Client: Which surface does the antibody cover on this STAS domain protein from an unclassified Methanothrix? These are the sequences, each chain numbered sequentially rather than by an antibody scheme.

Target: MDIRESILGDVTVISISGRIDLTSVGELEARLNKAIDVSSMIVIDLEETAYISSSGLRVLLAGLKRLGRQNGHMRLAAPQLMVRNVLEISGLCNLFSIQRNLKEALDSLQAVGKIS

Starting antibody: VH: DVQLQESGPSLVKPSQTLSLTCSVTGDSVSNSAYSWIRKFPGNRLEYMGFVLSSGTTSYNPSLKSRISITRDTSKNQYYLDLNSVTTEDTATYYCANHHKMYWGQGTLVTVSA VL: DIVLTQSPATLSVTPGNSVSLSCRASQSEEALLHWYQQKSHESPRLLIKYDSELSSGIPSRFSGSGSGTDFTLSINSVETEDFGMYFCQQILTLPFTFGGGTKLEIK

Predicted complex (target, then binder):
């Protein structure tokens, strides 16, 4: 699993390549928590994410709850078929804001920033 | 508010097809995922299958090719067909909103000669 | 299939006491749990979603915890309306499966 971070204006983009499972989830949790420490607008780019386990989903859900408590926002971008199916069948698609691609995720955060 | 109500026969003979209807009010069946769940005598629950908002279905492999879940968006209903029933299919059948977990009242179906 | 093993099968309690109900998943990483209550002649009611999130309208004396393979539903200061069946369900791995249930009854 590889994690890349990009800062685009006020938005931190966390791009995840490969598998999110018990062996790799600790790195994701650490990087996500640090990103939330300094940014209230997070995009998780899942375009290259092949698999996500329950521990990975818990880390994302915990981050979403943490951001909600500080009036922040999280977007999930570009989940591929396997990950998208997991989000849909589990009902997590009703909790997360899921966008088809990174551009749409970023655009949706720009709209929120302008409202506030 | 979303309400779900099961309807259909309370008695079905072995080898016949069990057909149930779920009528949905307060939501569109094309906007959400909906499922069928049954409860056997002795309080065992079995998740039978679902239809997603896209129309894609998924079925419990234990039911193999016996199960079909369909919907009619113009009537705002979805359906369960269970073929070749036996007495072991006797259960209370529930329809439910898949994600928000609103359940119907349930309907007891007895399979008996 | 992911097997969920609930224990105990029956739990007798005096109202006012606290209880914990166990649900164990047969595989790590393959389960996120919902917890349901079902009273006699009623439909199941969602109590806890995604291991620990309290469902809307559910009293705060209910809580869920756990991860991996071991999950717990706790009820602090059981009230008379809490007696009935409790089921766990995993909602991550198809086919979705339920535990065998725990009956909570008055002592």

Consultant: It covers two helices and their adjoining loops. One helix presents Ser54, Leu57, Arg58 and Leu61, mainly to the light chain, while the stretch from Glu88 to Leu95 meets both chains. All structures and outcomes here are computed rather than measured. Antibody residues are marked heavy-chain or light-chain, and unmarked residues belong to the target.

Client: The first step is light-chain Phe96Ala, removing a ring that rests against Ile89. What happens?

Consultant: It ranks higher and becomes the parent sequence. The alanine has no lasting target contact, but heavy-chain Ala33 gains packing and a backbone hydrogen bond with Glu88, and light-chain Glu53 forms a salt bridge with Lys65. Some light-chain packing on Ile89 and Ser90 disappears. Removing the ring may let the antibody settle differently.

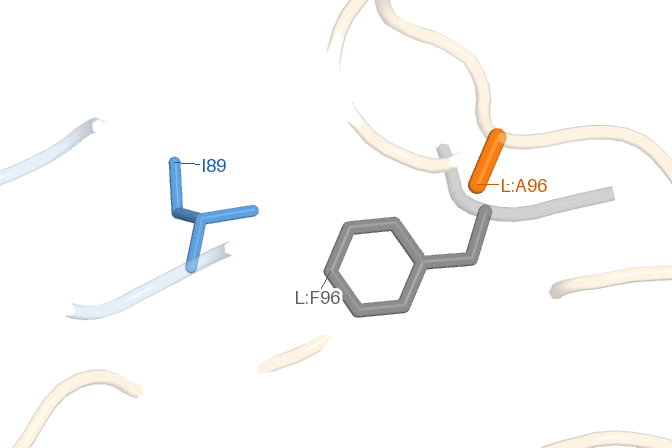
Light-chain Phe96Ala beside Ile89, with the old side chain gray, the new one orange and target residues blue. Here and below, any dashes link polar atoms that lie close in one sampled model; the text follows the consensus of the predictions, so the two can differ.

Client: What about heavy-chain Leu52Lys with light-chain Glu29Gln? The leucine touches Asn85 and Glu88, and the glutamate hydrogen-bonds with Leu22, Ser53, Ser54 and Ser55.

Consultant: Together they give a large predicted loss, so the parent sequence stands. The lysine hydrogen-bonds to Asn85 and still touches Glu88, but the glutamine only grazes Tyr51, and heavy-chain Ala33 loses its bond to Glu88. Losing the glutamate's network is a plausible cause, though neither substitution is tested alone.

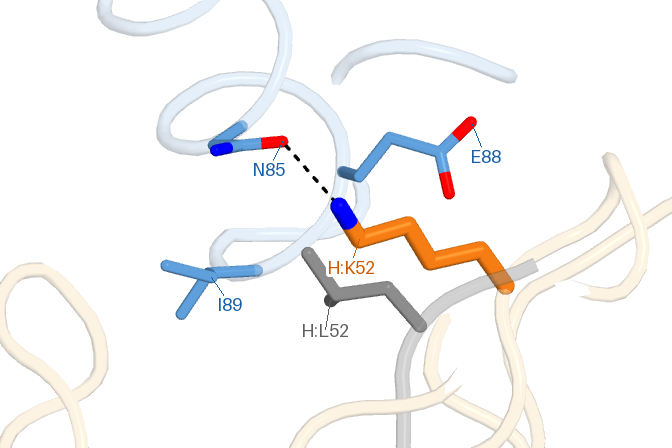
Heavy-chain Leu52Lys with target Asn85, Glu88 and Ile89.

Client: Heavy-chain His99 lies against Asn94. How does His99Ser fare?

Consultant: It is predicted to be tolerated, with no clear advantage, and is not kept. The serine only brushes Gly91 and Asn94, which suggests that the ring's packing contributes little.

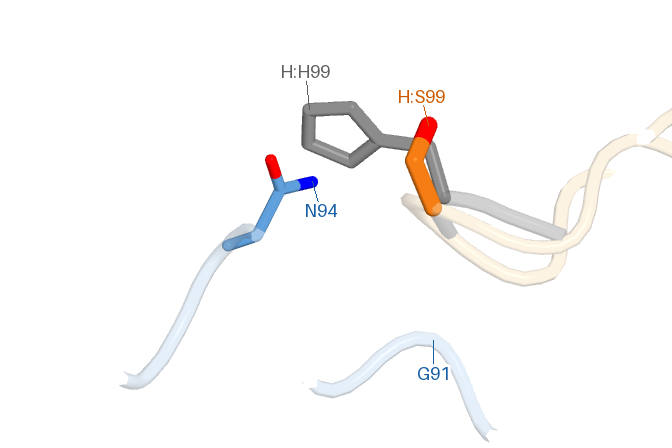
Heavy-chain His99Ser with target Gly91 and Asn94.

Client: And heavy-chain Ala33Ser, where the alanine touches Glu88 and bonds to it through its backbone?

Consultant: That ranks lower and is dropped. A side-chain hydrogen bond to Glu88 replaces both earlier contacts. The hydroxyl apparently does not make up for the alanine's close fit.

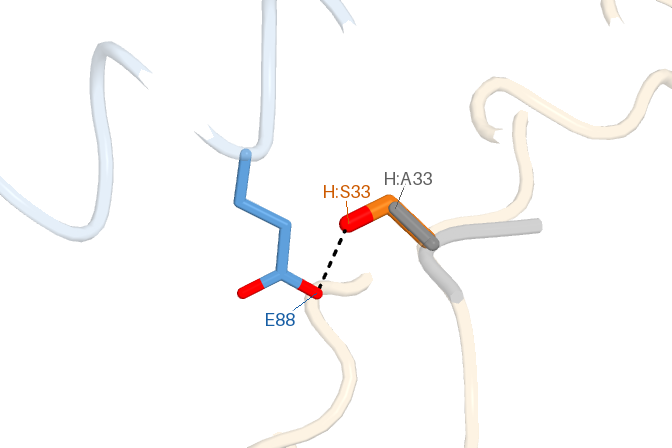
Heavy-chain Ala33Ser with target Glu88.

Client: Light-chain Tyr50 sits against Leu61, Leu92 and Leu95 and hydrogen-bonds to the Ser90 backbone. What does Tyr50Arg do?

Consultant: It is predicted to be damaging, so the tyrosine stays. Arginine keeps only the Leu92 contact, and the salt bridge from light-chain Glu53 to Lys65 goes too. A flexible, charged side chain probably covers these leucines less well than a broad ring.

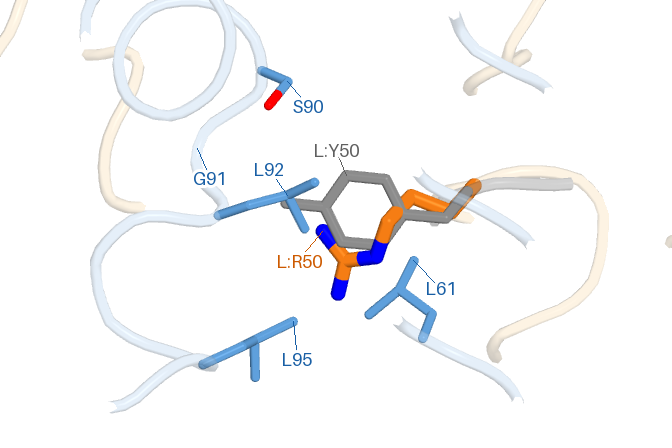
Light-chain Tyr50Arg with target Leu61, Ser90, Gly91, Leu92 and Leu95.

Client: Light-chain Glu53 has that salt bridge and also packs against Lys65. What comes of Glu53Met?

Consultant: A predicted gain, which is carried into the parent sequence. Methionine gives up the salt bridge and reaches Leu95. Exposed charge pairs often contribute little because water competes for them, so extending the nonpolar cover of the leucine patch may be worth more.

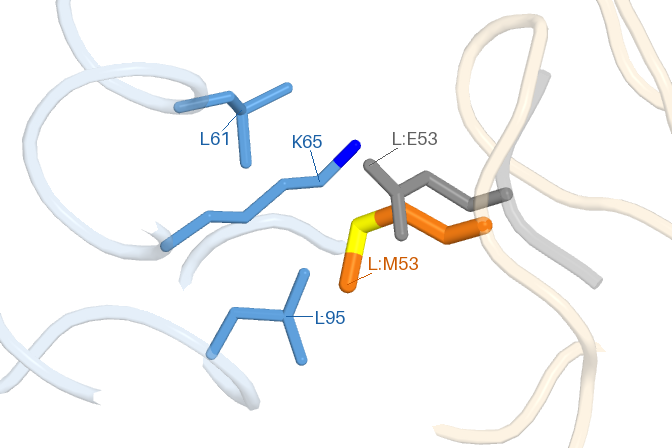
Light-chain Glu53Met with target Leu61, Lys65 and Leu95.

Client: Back at heavy-chain Ala33, with its packing and backbone bond to Glu88, what about Ala33Arg?

Consultant: It ranks far lower and is discarded. The arginine hydrogen-bonds to the Ile89 backbone instead of pairing with Glu88. Heavy-chain Ser53 loses its backbone bond to Glu88, and heavy-chain Phe50 and His98 lose contacts with Ile89. Taken with the serine result, this suggests a tight site that suits a small nonpolar residue.

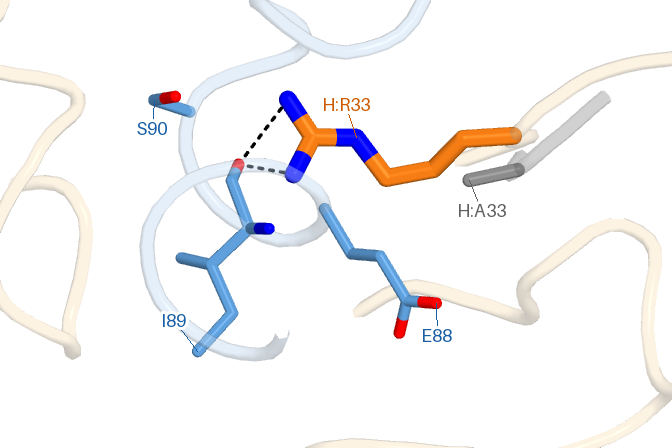
Heavy-chain Ala33Arg with target Glu88, Ile89 and Ser90, the old binder overlaid on the new pose.

Client: In this parent sequence, light-chain Tyr50 touches Leu61, Ser90, Leu92 and Leu95, and bonds to the backbone of Ser90, Gly91 and Leu92. How does Tyr50Asn compare?

Consultant: It is a predicted loss and goes no further. Asparagine makes only glancing contact with Leu61, Ser90 and Leu92, and a new bond from light-chain Lys49 to the Gly91 backbone does not compensate. It seems too short and polar to take over from the ring.

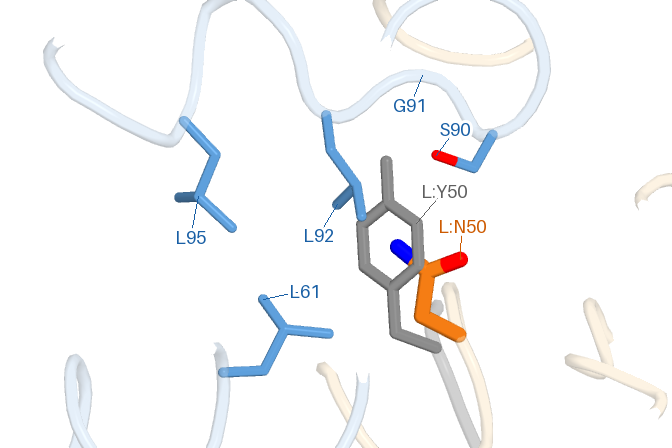
Light-chain Tyr50Asn with target Leu61, Ser90, Gly91, Leu92 and Leu95.

Client: And light-chain Tyr50Ile, against those same leucines and backbone groups?

Consultant: This also ranks lower, leaving tyrosine in place. Isoleucine touches Leu61 and Leu92 but misses Leu95 and has no group for the hydrogen bonds. All three replacements suggest that the site rewards tyrosine's combination of a wide nonpolar face and a hydroxyl at its tip.

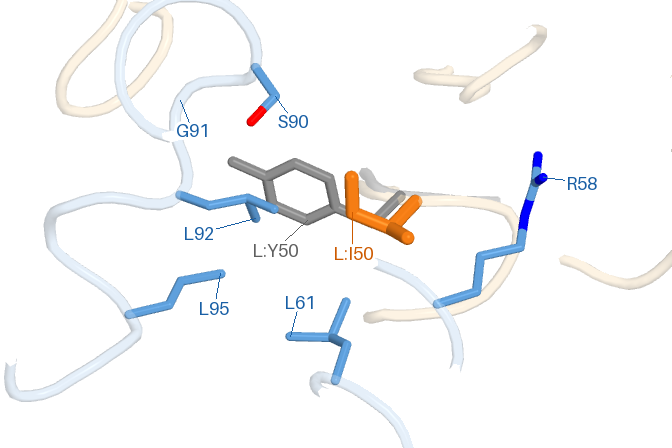
Light-chain Tyr50Ile with target Arg58, Leu61, Ser90, Gly91, Leu92 and Leu95.

Client: The next step pairs heavy-chain Phe50Tyr with light-chain Leu32Val. The phenylalanine contacts Ile89, and the leucine contacts Leu57 and Arg58.

Consultant: The pair is predicted to be damaging and is not adopted. The new tyrosine still meets Ile89, while the valine touches Leu61 instead. Light-chain Tyr50 loses its Ser90 packing and its bond to the Leu92 backbone. The shorter valine may shift the light chain, but its effect cannot be separated from that of the added hydroxyl.

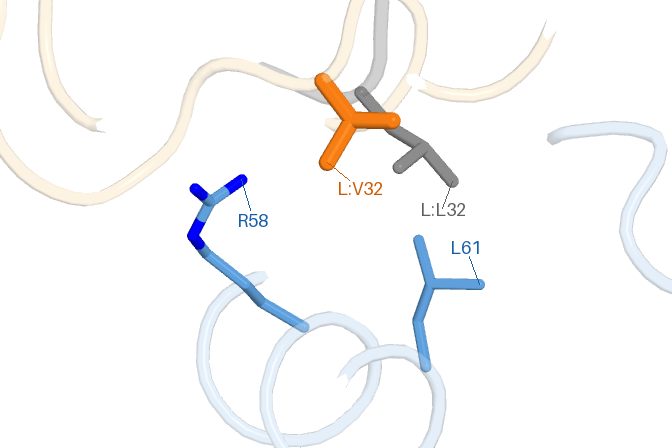
Light-chain Leu32Val with target Arg58 and Leu61, the old binder overlaid on the new pose.

Client: Heavy-chain Ser53 bonds to Glu88 through both backbone and side chain. What happens with Ser53Gly?

Consultant: The predicted loss is large, and serine is retained. Glycine holds no stable contact, and heavy-chain Ala33 also lets go of Glu88. The serine probably helps position that glutamate for both residues, and glycine may loosen the loop as well.

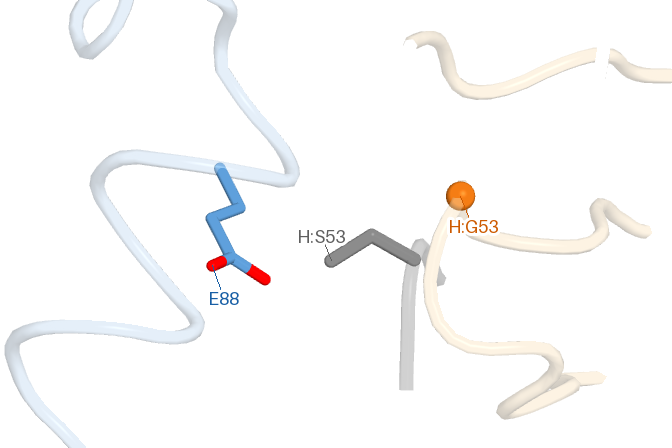
Heavy-chain Ser53Gly with target Glu88.

Client: What about light-chain Leu92Asn? That leucine lies against Ser54, Leu57 and Ser90.

Consultant: It ranks about level, so the parent sequence is unchanged. Asparagine exchanges the packing for a hydrogen bond to Ser90, while light-chain Tyr50 loses its bond to the target's Leu92 backbone. This partly polar spot appears to accept either chemistry.

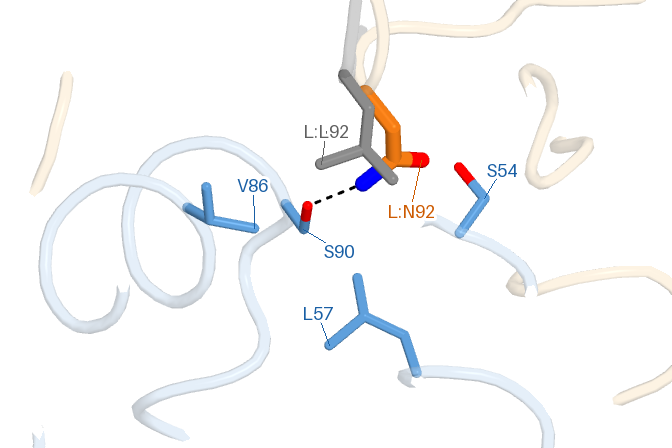
Light-chain Leu92Asn with target Ser54, Leu57, Val86 and Ser90.

Client: How do light-chain Glu30Gln and Ala31Ile do together? The glutamate hardly reaches Ser54, and the alanine's backbone bonds to Arg58.

Consultant: They are predicted to be advantageous, and both enter the parent sequence. Glutamine hydrogen-bonds to Tyr51, lies against Ser53 and makes two bonds with Ser54. The isoleucine's backbone bonds to both Ser54 and Arg58. The loop seems to fit the start of this helix better, perhaps because an amide can both donate and accept hydrogen bonds, but the credit belongs to the pair.

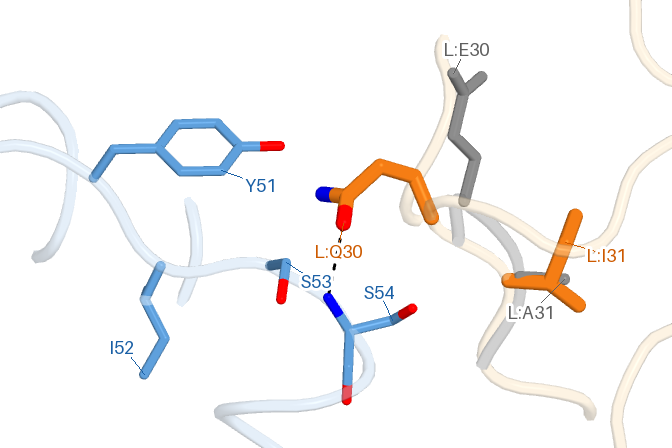
Light-chain Glu30Gln and Ala31Ile with target Tyr51, Ile52, Ser53 and Ser54.

Client: What does heavy-chain Ser53Lys do, given the serine's two bonds to Glu88?

Consultant: It ranks lower and is set aside. Lysine keeps the backbone bond but forms no salt bridge. Heavy-chain Ala33 loses Glu88, as it does with glycine, and heavy-chain His99 loses a backbone bond to Asn94. A short, well-placed hydroxyl seems to matter more here than an opposite charge.

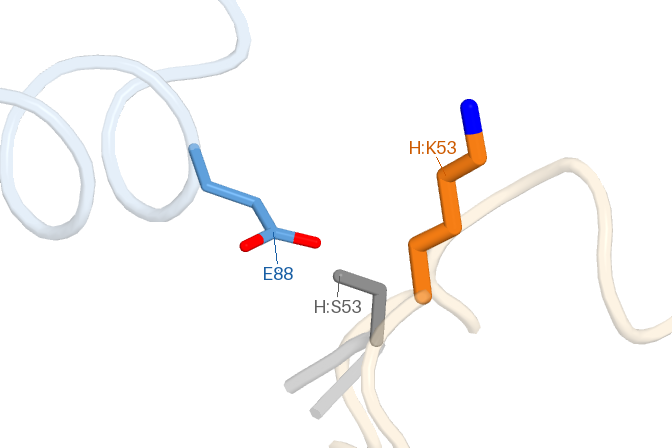
Heavy-chain Ser53Lys with target Glu88.

Client: Light-chain Leu32 now touches Ser54 and Arg58. How does Leu32Phe fare?

Consultant: There is no clear predicted gain or loss, and leucine stays. The ring keeps Arg58 and trades Ser54 for Leu57, so there appears to be room for more bulk but little reward for it.

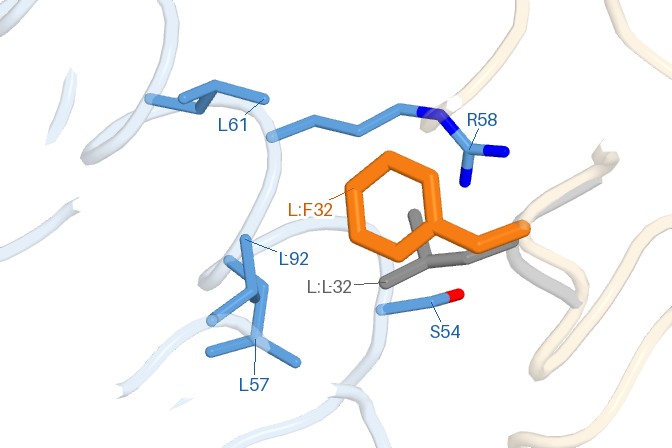
Light-chain Leu32Phe with target Ser54, Leu57, Arg58, Leu61 and Leu92.

Client: Which design ranks highest overall?

Consultant: The one carrying light-chain Glu30Gln, Ala31Ile, Glu53Met and Phe96Ala, with the heavy chain unchanged. It ranks far higher than the start, and its interface is predicted with confidence, though real binding remains unknown.

Final antibody: VH: DVQLQESGPSLVKPSQTLSLTCSVTGDSVSNSAYSWIRKFPGNRLEYMGFVLSSGTTSYNPSLKSRISITRDTSKNQYYLDLNSVTTEDTATYYCANHHKMYWGQGTLVTVSA VL: DIVLTQSPATLSVTPGNSVSLSCRASQSEQILLHWYQQKSHESPRLLIKYDSMLSSGIPSRFSGSGSGTDFTLSINSVETEDFGMYFCQQILTLPATFGGGTKLEIK

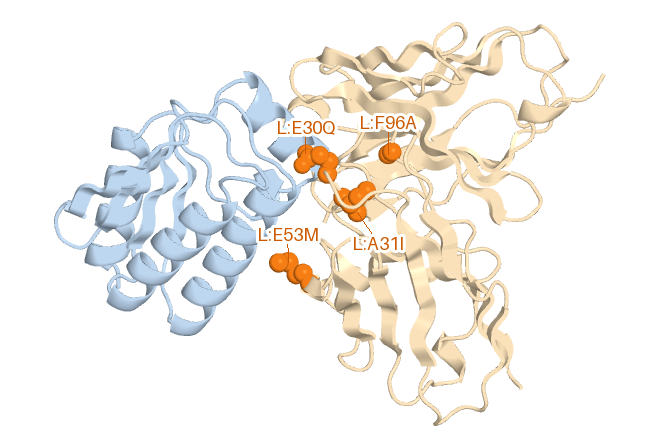
The whole final complex, with the target pale blue, the binder pale orange and side chains that differ from the start as orange spheres.

Client: So what does this target want from a binder?

Consultant: The predictions favor small, closely fitting residues around Glu88, namely alanine at heavy-chain 33 and serine at heavy-chain 53. At the patch of Leu61, Leu92 and Leu95, they favor tyrosine at light-chain 50, which also bonds to the backbone from Ser90 to Leu92, with a nonpolar methionine nearby at light-chain 53.

Around Tyr51, Ser54 and Arg58, they favor the hydrogen bonds made by light-chain Gln30 and Ile31 as a pair. Light-chain Asp51 keeps a salt bridge to Arg58, though no step tests it. Ile89 stays covered by several residues, including heavy-chain Phe50, and alanine is preferred to phenylalanine at light-chain 96. Heavy-chain 99 accepts serine, light-chain 92 asparagine and light-chain 32 phenylalanine.

The predictions argue against long basic side chains at heavy-chain 33 or 53, even with a glutamate close by, against removing the heavy-chain Ser53 hydroxyl, and against giving up the light-chain Tyr50 ring.